Editing a minibinder against ribosomal RNA small subunit methyltransferase E

The target was ribosomal RNA small subunit methyltransferase E from Campylobacterales.

Target sequence: MQFVYSSEASLETIKVEGDIYKYLFKARREKIGSTVFFRNLKNNFIYSYEIFDISKKDANLRLIKKEEKIVEANNKLHIIWAIVDPKTIEKQLPYLNEIGVDKITFFYADYSQKNFKLNIEKFEKILINSSQQCGRSSIIKLEIIASLDEVLTSYKDSFVFNFSNNHINDKKDIKSIIVGCEGGFSPKELEKFTEEKTVGINSNLILRSETAVTTIAAKLIV

Starting binder: DDVEKHFEYKSQARKYIEEVTGEEFQPYSANIFIDEMDGIYIFKDEDGQDYILTVENPDEDEEN

The predicted pose of the binder on its target:
């Protein structure tokens, strides 16, 4: 079920303006008395609002119903993703959100370009737009950690995706997994991984980083 | 003042967006408010001009 995002959803009255106003009243041509569904994406409630006042730039809506409705993937997966080109991340985020990834932690790997700066607010806008369309009751949680050492301290039980005789298809209990950037892991980084926590795929093909992340998400969530 | 355009199919609206912005269309972009199901796109160009694009046949492609 599609919904409109508003951080103010749950209030007895909300005012819509800007893009939401244009969407509802210029594109969809909603009228006084129409019902629109909203989520704030901070809780699991979907809110029904009735339009009671329409002006030239804004409109006022009143809350008429709320319902707790969870729309999430059944399996929670945390992806720990070495920072790649931000444009690549932006392109992949909607697909990962639809698959149902729970959390993405970004970190600077040795071969990550240090000048890449992530705009978390932009990523969240992309994820909100994705959830509005697919009906997901949340967005992917986002986190930035400075280094692999800090990642391994915070997420001691994580697997790592790399070349391995342990195939990801044979592991059903992976809850978090580290994925390298475009250049892979440095020799010093590889020394920090154990064979028992390293998983790979049974393929002669080399995957781009974003392809690996999406493949992992599909195999472990869907 | 908004530029309002009406298209027959979603592919035409997406191509128009690429022509206006100079960038490949990305679903769920941060810069475009999208209702992909109903073919509604709301965005701003680099000069601050607002656009509202609507689609007549959002469930169909040009070849059908």
């Amino acid at each position: 079920m599609q919904f409109v995002y508003s951080s103010e959803a749950s209030l007895e009255t909300i005012k819509v303006e800007g893009d939401i106003y244009k969407y509802l009243f210029k594109a969809r041509r909603e009228k006084i008395g129409s019902t629109v569904f909203f989520r704030n994406l901070k809780n699991n409630f979907i809110y029904s609002y009735e339009i009671f006042d329409i002006s030239k730039k804004d409109a006022n809506l009143r809350l008429i119903k709320k319902e707790e409705k969870i729309v999430e993937a059944n399996n929670k997966l945390h992806i720990i993703w070495a920072i790649v080109d931000p444009k690549t991340i932006e392109k992949q985020l909607p697909y990962l959100n639809e698959i149902g990834v729970d959390k993405i932690t970004f970190f600077y790997a040795d071969y990550s370009q240090k000048n890449f700066k992530l705009n978390i607010e932009k990523f969240e806008k992309i994820l909100i737009n994705s959830s509005q369309q697919c009906g997901r009751s949340s967005i992917i949680k986002l986190e930035i950690i400075a280094s692999l050492d800090e990642v391994l301290t915070s997420y001691k039980d994580s697997f790592v995706f790399n070349f391995s005789n342990n195939h990801i298809n044979d592991k059903k209990d992976i809850k978090s997994i580290i994925v390298g950037c475009e250049g892979g892991f440095s020799p010093k980084e590889l020394e920090k991984f154990t064979e028992e926590k390293t998983v790979g795929i049974n393929s002669n093909l080399i995957l781009r980083s974003e392809t690996a992340v999406t493949t992992i998400a599909a195999k472990l969530i869907v | 003042d908004d530029v309002e355009k009406h298209f027959e199919y979603k592919s035409q609206a997406r191509k128009y967006i690429e022509e206006v912005t100079g960038e490949e269309f990305q679903p769920y972009s941060a810069n475009i408010f999208i209702d992909e199901m109903d073919g509604i796109y709301i965005f701003k160009d680099e000069d601050g001009q607002d656009y509202i694009l609507t689609v007549e046949n959002p469930d169909e492609d040009e070849e059908n």

Every structure and every effect on binding described here was computed rather than measured.

The first variant, F33R/I52Y, was predicted to be highly detrimental to binding. In the starting binder, Phe33 rested against the target's Tyr23, and Ile52 against its Lys22 and Lys26. After the edits, the binder could no longer be placed reliably on the target. An arginine may be unwelcome beside this lysine-bearing helix, or a tyrosine too bulky, but the two effects could not be separated. The starting design remained the baseline.

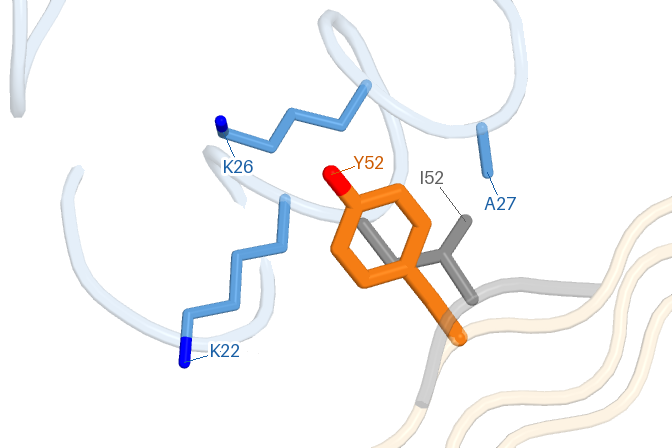
The I52Y edit near target Lys22, Lys26 and Ala27, with the old side chain in gray, the new one in orange and target residues in blue. Each close-up shows one of several predicted models, with close polar atoms joined by dashes; the text goes by what most predictions agree on, which may be fewer bonds.

With V3I, the binder was expected to bind much as before. Neither valine nor isoleucine at this position in the first strand made lasting contact with the target. Binder Tyr28 picked up a hydrogen bond to target Glu98 without evident benefit, and the edit was dropped.

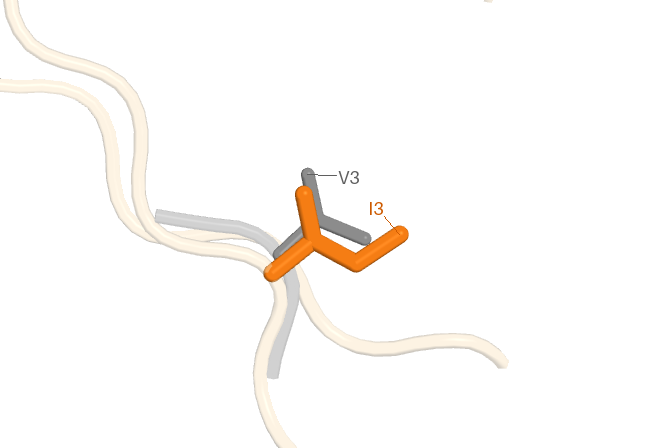
The V3I edit, with no target residue near enough to draw.

Once A30M/D50V was made, the modelled grip was looser than the baseline's. Binder Ala30 had nestled against target Lys122 and Lys125, whereas methionine found no stable contact, and neighboring Ser29 lost its backbone hydrogen bond to target Asn129. Binder Asp50 had formed a salt bridge with target Lys22, which the uncharged valine only grazed. Either the disturbed loop or the missing charge could have been responsible. Neither edit was kept.

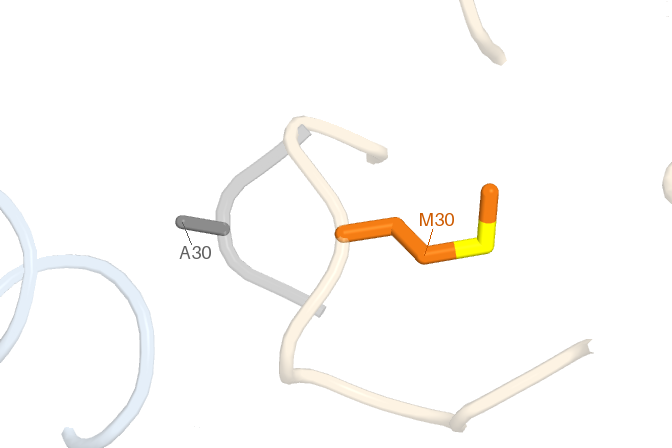
The A30M edit, with the old binder laid onto the new pose and no target residue near enough to draw.

Checked in silico, E36N/I42Y looked like a downgrade. Binder Glu36 had made a backbone hydrogen bond to target Gln133, which asparagine merely brushed. Binder Ile42 had lain against target Asp19, Lys22 and Tyr23; tyrosine added a hydrogen bond to Asp19 but let go of Tyr23. Binder Asp35 also lost its hold on that ring. New contacts, including a salt bridge from binder Glu24 to target Lys91, apparently did not compensate, and the baseline stood.

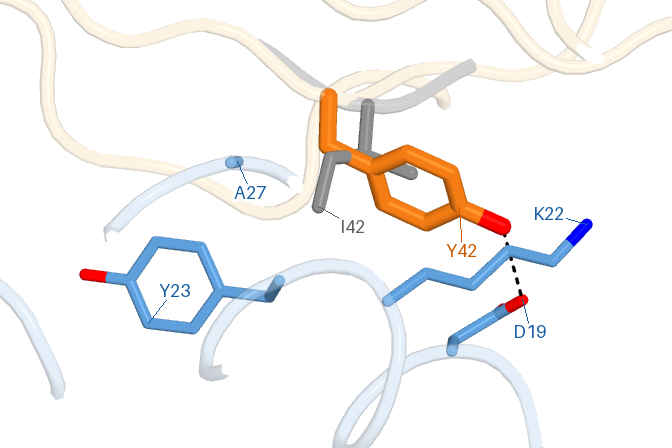
The I42Y edit with target Asp19, Lys22, Tyr23 and Ala27.

Per the model, I34T probably enhanced recognition of the target. Ile34, in the binder's second strand, had made a backbone hydrogen bond to target Gln133, while the smaller, more polar threonine hardly reached that residue. The contacts did not explain the gain. This variant became the baseline.

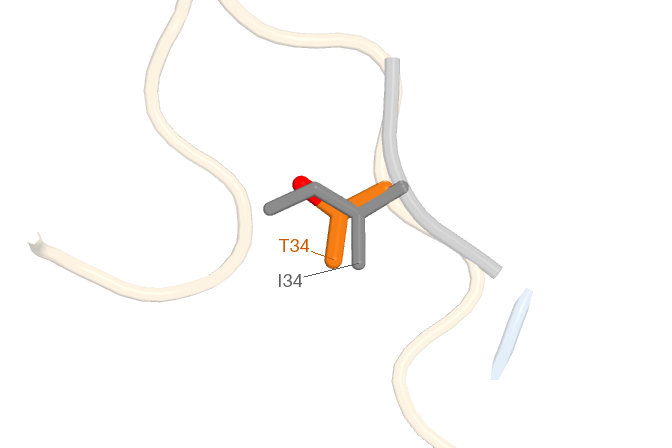
The I34T edit, with no target residue near enough to draw.

For predicted binding, Q26S/E60D was beneficial. Binder Gln26 had only skimmed target Glu90 and Lys91, and serine had no regular partner. Binder position 60, also in a loop, had none before or after. Next to Ser26, however, Pro27 gained a backbone hydrogen bond to target Gln133. Binder Tyr28 traded some packing for a hydrogen bond to target Glu98 and a backbone one to target Asn129. A shorter residue at 26 may have let this loop settle differently, though neither edit was tested alone. Both joined I34T in the baseline.

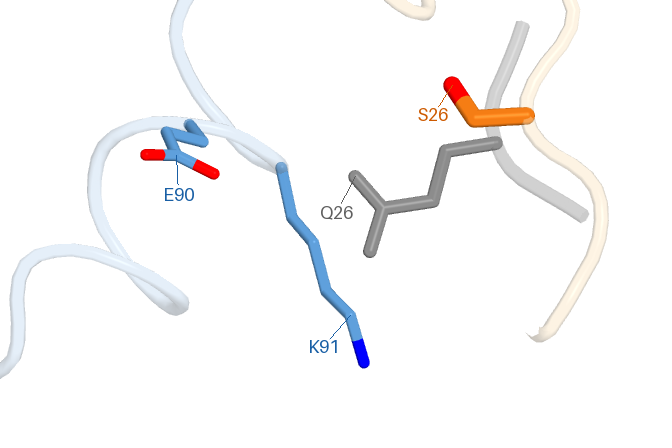
The Q26S edit with target Glu90 and Lys91.

With F33I/T34F, the binder was predicted to bind far more loosely. In the baseline, binder Phe33 spanned target Met1, Asp19 and Tyr23, but isoleucine reached only Asp19. Binder Phe34 made a backbone hydrogen bond to target Gln133, while Pro27 and Tyr28 in the binder's loop lost their recently acquired backbone bonds. Removing the broad aromatic face at 33 was a plausible cause, although added bulk at 34 may have contributed. The pair was discarded.

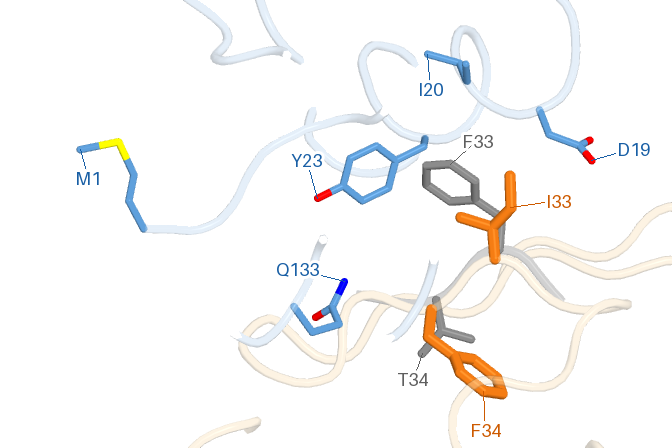
The F33I/T34F edits with target Met1, Asp19, Ile20, Tyr23 and Gln133.

After E56D, the computed grip was about as tight as the baseline's. The edit shortened an acidic side chain in a binder loop, and neither version consistently engaged the target. It was not carried forward.

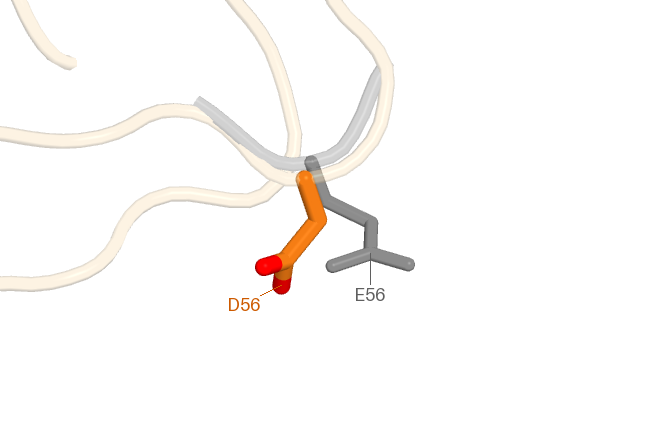
The E56D edit, with no target residue near enough to draw.

In silico, D35S/I40A looked like a major downgrade. Binder Asp35 had formed a salt bridge with target Arg28 and hydrogen bonds with the target's Tyr23 and Met1 backbone. Serine still touched Tyr23 and bonded to target Gln2, but offered no charge to pair with the arginine. On the binder's third strand, Ile40 had covered target Tyr23 and Ala27, whereas alanine reached only Tyr23. Lost charge pairing and thinner hydrophobic packing could each have mattered, and the baseline was retained.

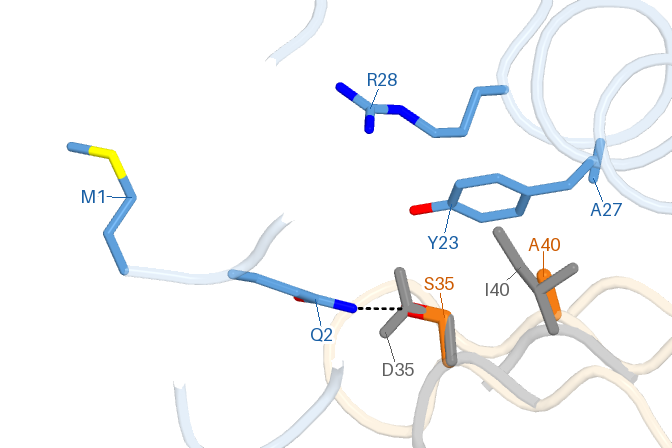
The D35S/I40A edits with target Met1, Gln2, Tyr23, Ala27 and Arg28.

According to the model, T34V/M37E probably left recognition intact. Valine at binder position 34, like threonine, made only glancing contact with target Met1 and Gln133. Binder Met37 had grazed target Met1, and glutamate grazed both Met1 and Gln2. Since valine resembles threonine in shape but lacks its hydroxyl, compactness may matter more than polarity at 34. The baseline did not change.

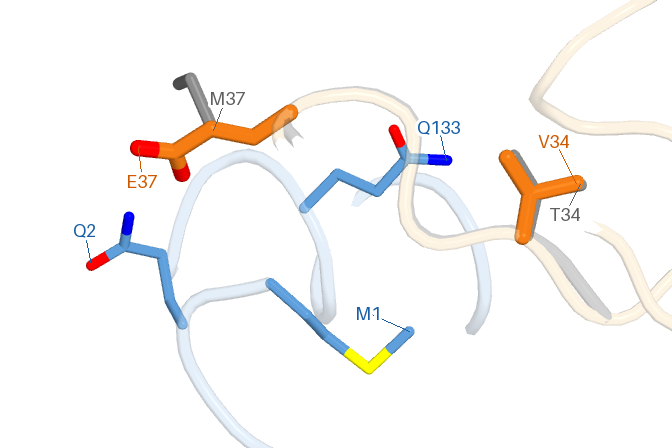
The T34V/M37E edits with target Met1, Gln2 and Gln133.

A30D/E36N was neutral for predicted binding. Binder Ala30 had leaned on target Lys125, and aspartate reached Lys122 as well, though without a salt bridge. Asparagine at binder position 36 again gave up the backbone hydrogen bond to target Gln133. That pointed tentatively to I42Y as the trouble in the earlier E36N variant, although a gain and a loss could have cancelled here. Both edits were set aside.

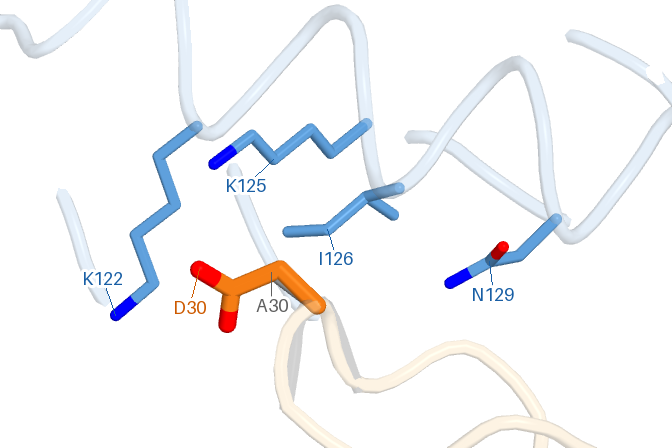
The A30D edit with target Lys122, Lys125, Ile126 and Asn129.

When V3I was tried on the updated baseline, the binder was expected to hold the target as before. Position 3 still had no persistent contact, and extra packing between binder Tyr28 and target Gln133 brought no clear advantage. Valine stayed.

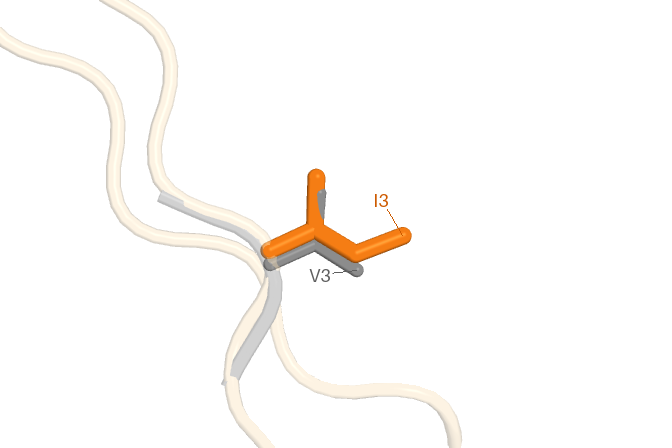
The V3I edit on the updated baseline, with no target residue near enough to draw.

With D47N in place, the modelled grip roughly matched the baseline's. This binder loop position had no stable target partner with either side chain, which may be why removing its charge mattered little. The edit was not kept.

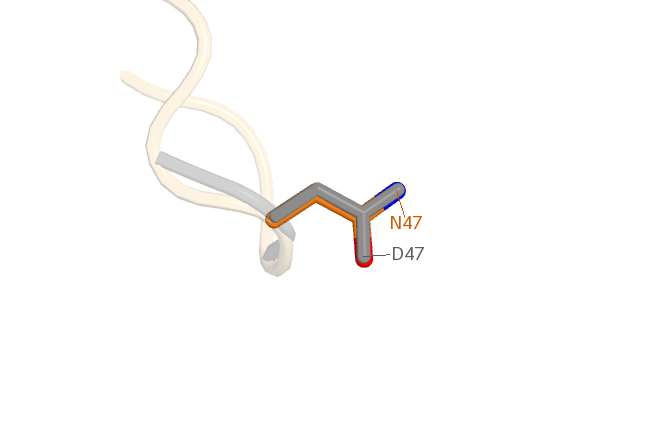
The D47N edit, with no target residue near enough to draw.

Evaluated computationally, F33V/D38Y looked like a severe downgrade. Valine at binder position 33 still met target Asp19 and Tyr23 but lost Met1. Tyrosine at binder position 38 lay against target Arg28 in place of the aspartate's salt bridge, and binder Asp35 lost its bridge to that arginine too. Binder Asp50 also ended up close to the like-charged target Asp19. Both the missing Phe33 ring and the poorer charge pairing were plausible causes, and the variant was rejected.

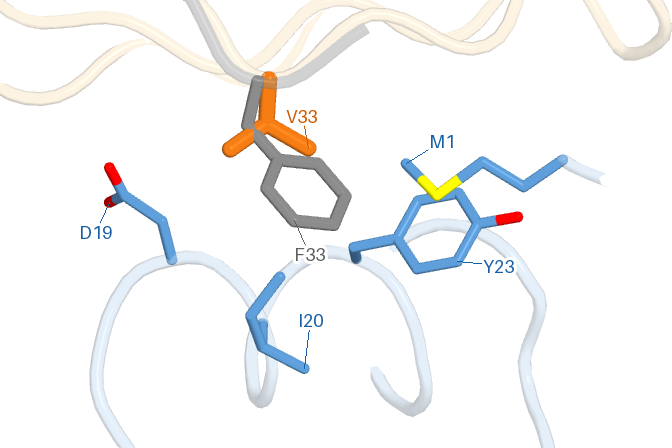
The F33V edit with target Met1, Asp19, Ile20 and Tyr23.

The model suggested that M37R probably left recognition unchanged. Arginine, like methionine, only brushed target Met1, so this binder loop position seemed to tolerate either charge. Methionine was retained.

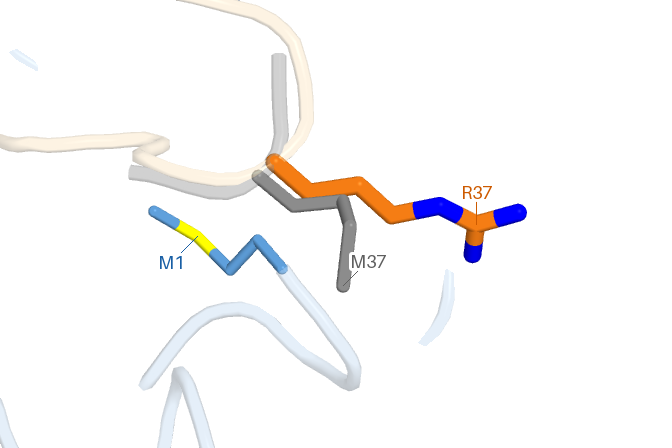
The M37R edit with target Met1.

The best design overall was Q26S/I34T/E60D, which had a confidently modelled interface and was predicted to bind far better than the start.

Final binder: DDVEKHFEYKSQARKYIEEVTGEEFSPYSANIFTDEMDGIYIFKDEDGQDYILTVENPDDDEEN

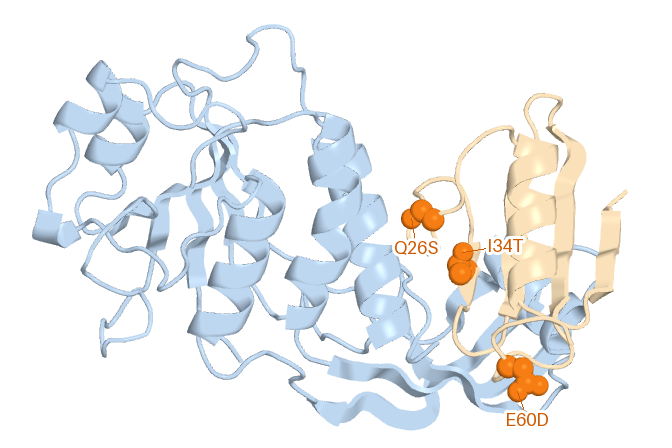
The whole final complex, with the target in pale blue, the binder in pale orange and the side chains changed by Q26S/I34T/E60D as orange spheres.

For this target, the predictions favored a hydrophobic sheet laid against the helix bearing target Tyr23 and Ala27. The binder supplied an aromatic ring at Phe33, branched aliphatic side chains at Ile40, Ile42 and Ile52, and further packing from Thr54. Acidic residues bordered that patch: binder Asp35 and Asp38 paired with target Arg28, binder Asp50 with target Lys22, and binder Asp2 with target Lys22 and Lys26. The binder loop from Pro27 to Ala30 provided a second foothold, with backbone hydrogen bonds to target Asn129 and Gln133 and a tyrosine at 28 that met target Pro94 and Glu98.

The predictions also favored a compact residue at binder position 34, and serine at 26 together with aspartate at 60, while edits at 3, 37, 47 and 56 made little difference. They disfavored variants that replaced Phe33, removed the acids at 35, 38 or 50, shrank Ile40, or put large side chains at 30, 34, 42 or 52. All of those warnings came from paired edits, so the blame on any single position remained an inference.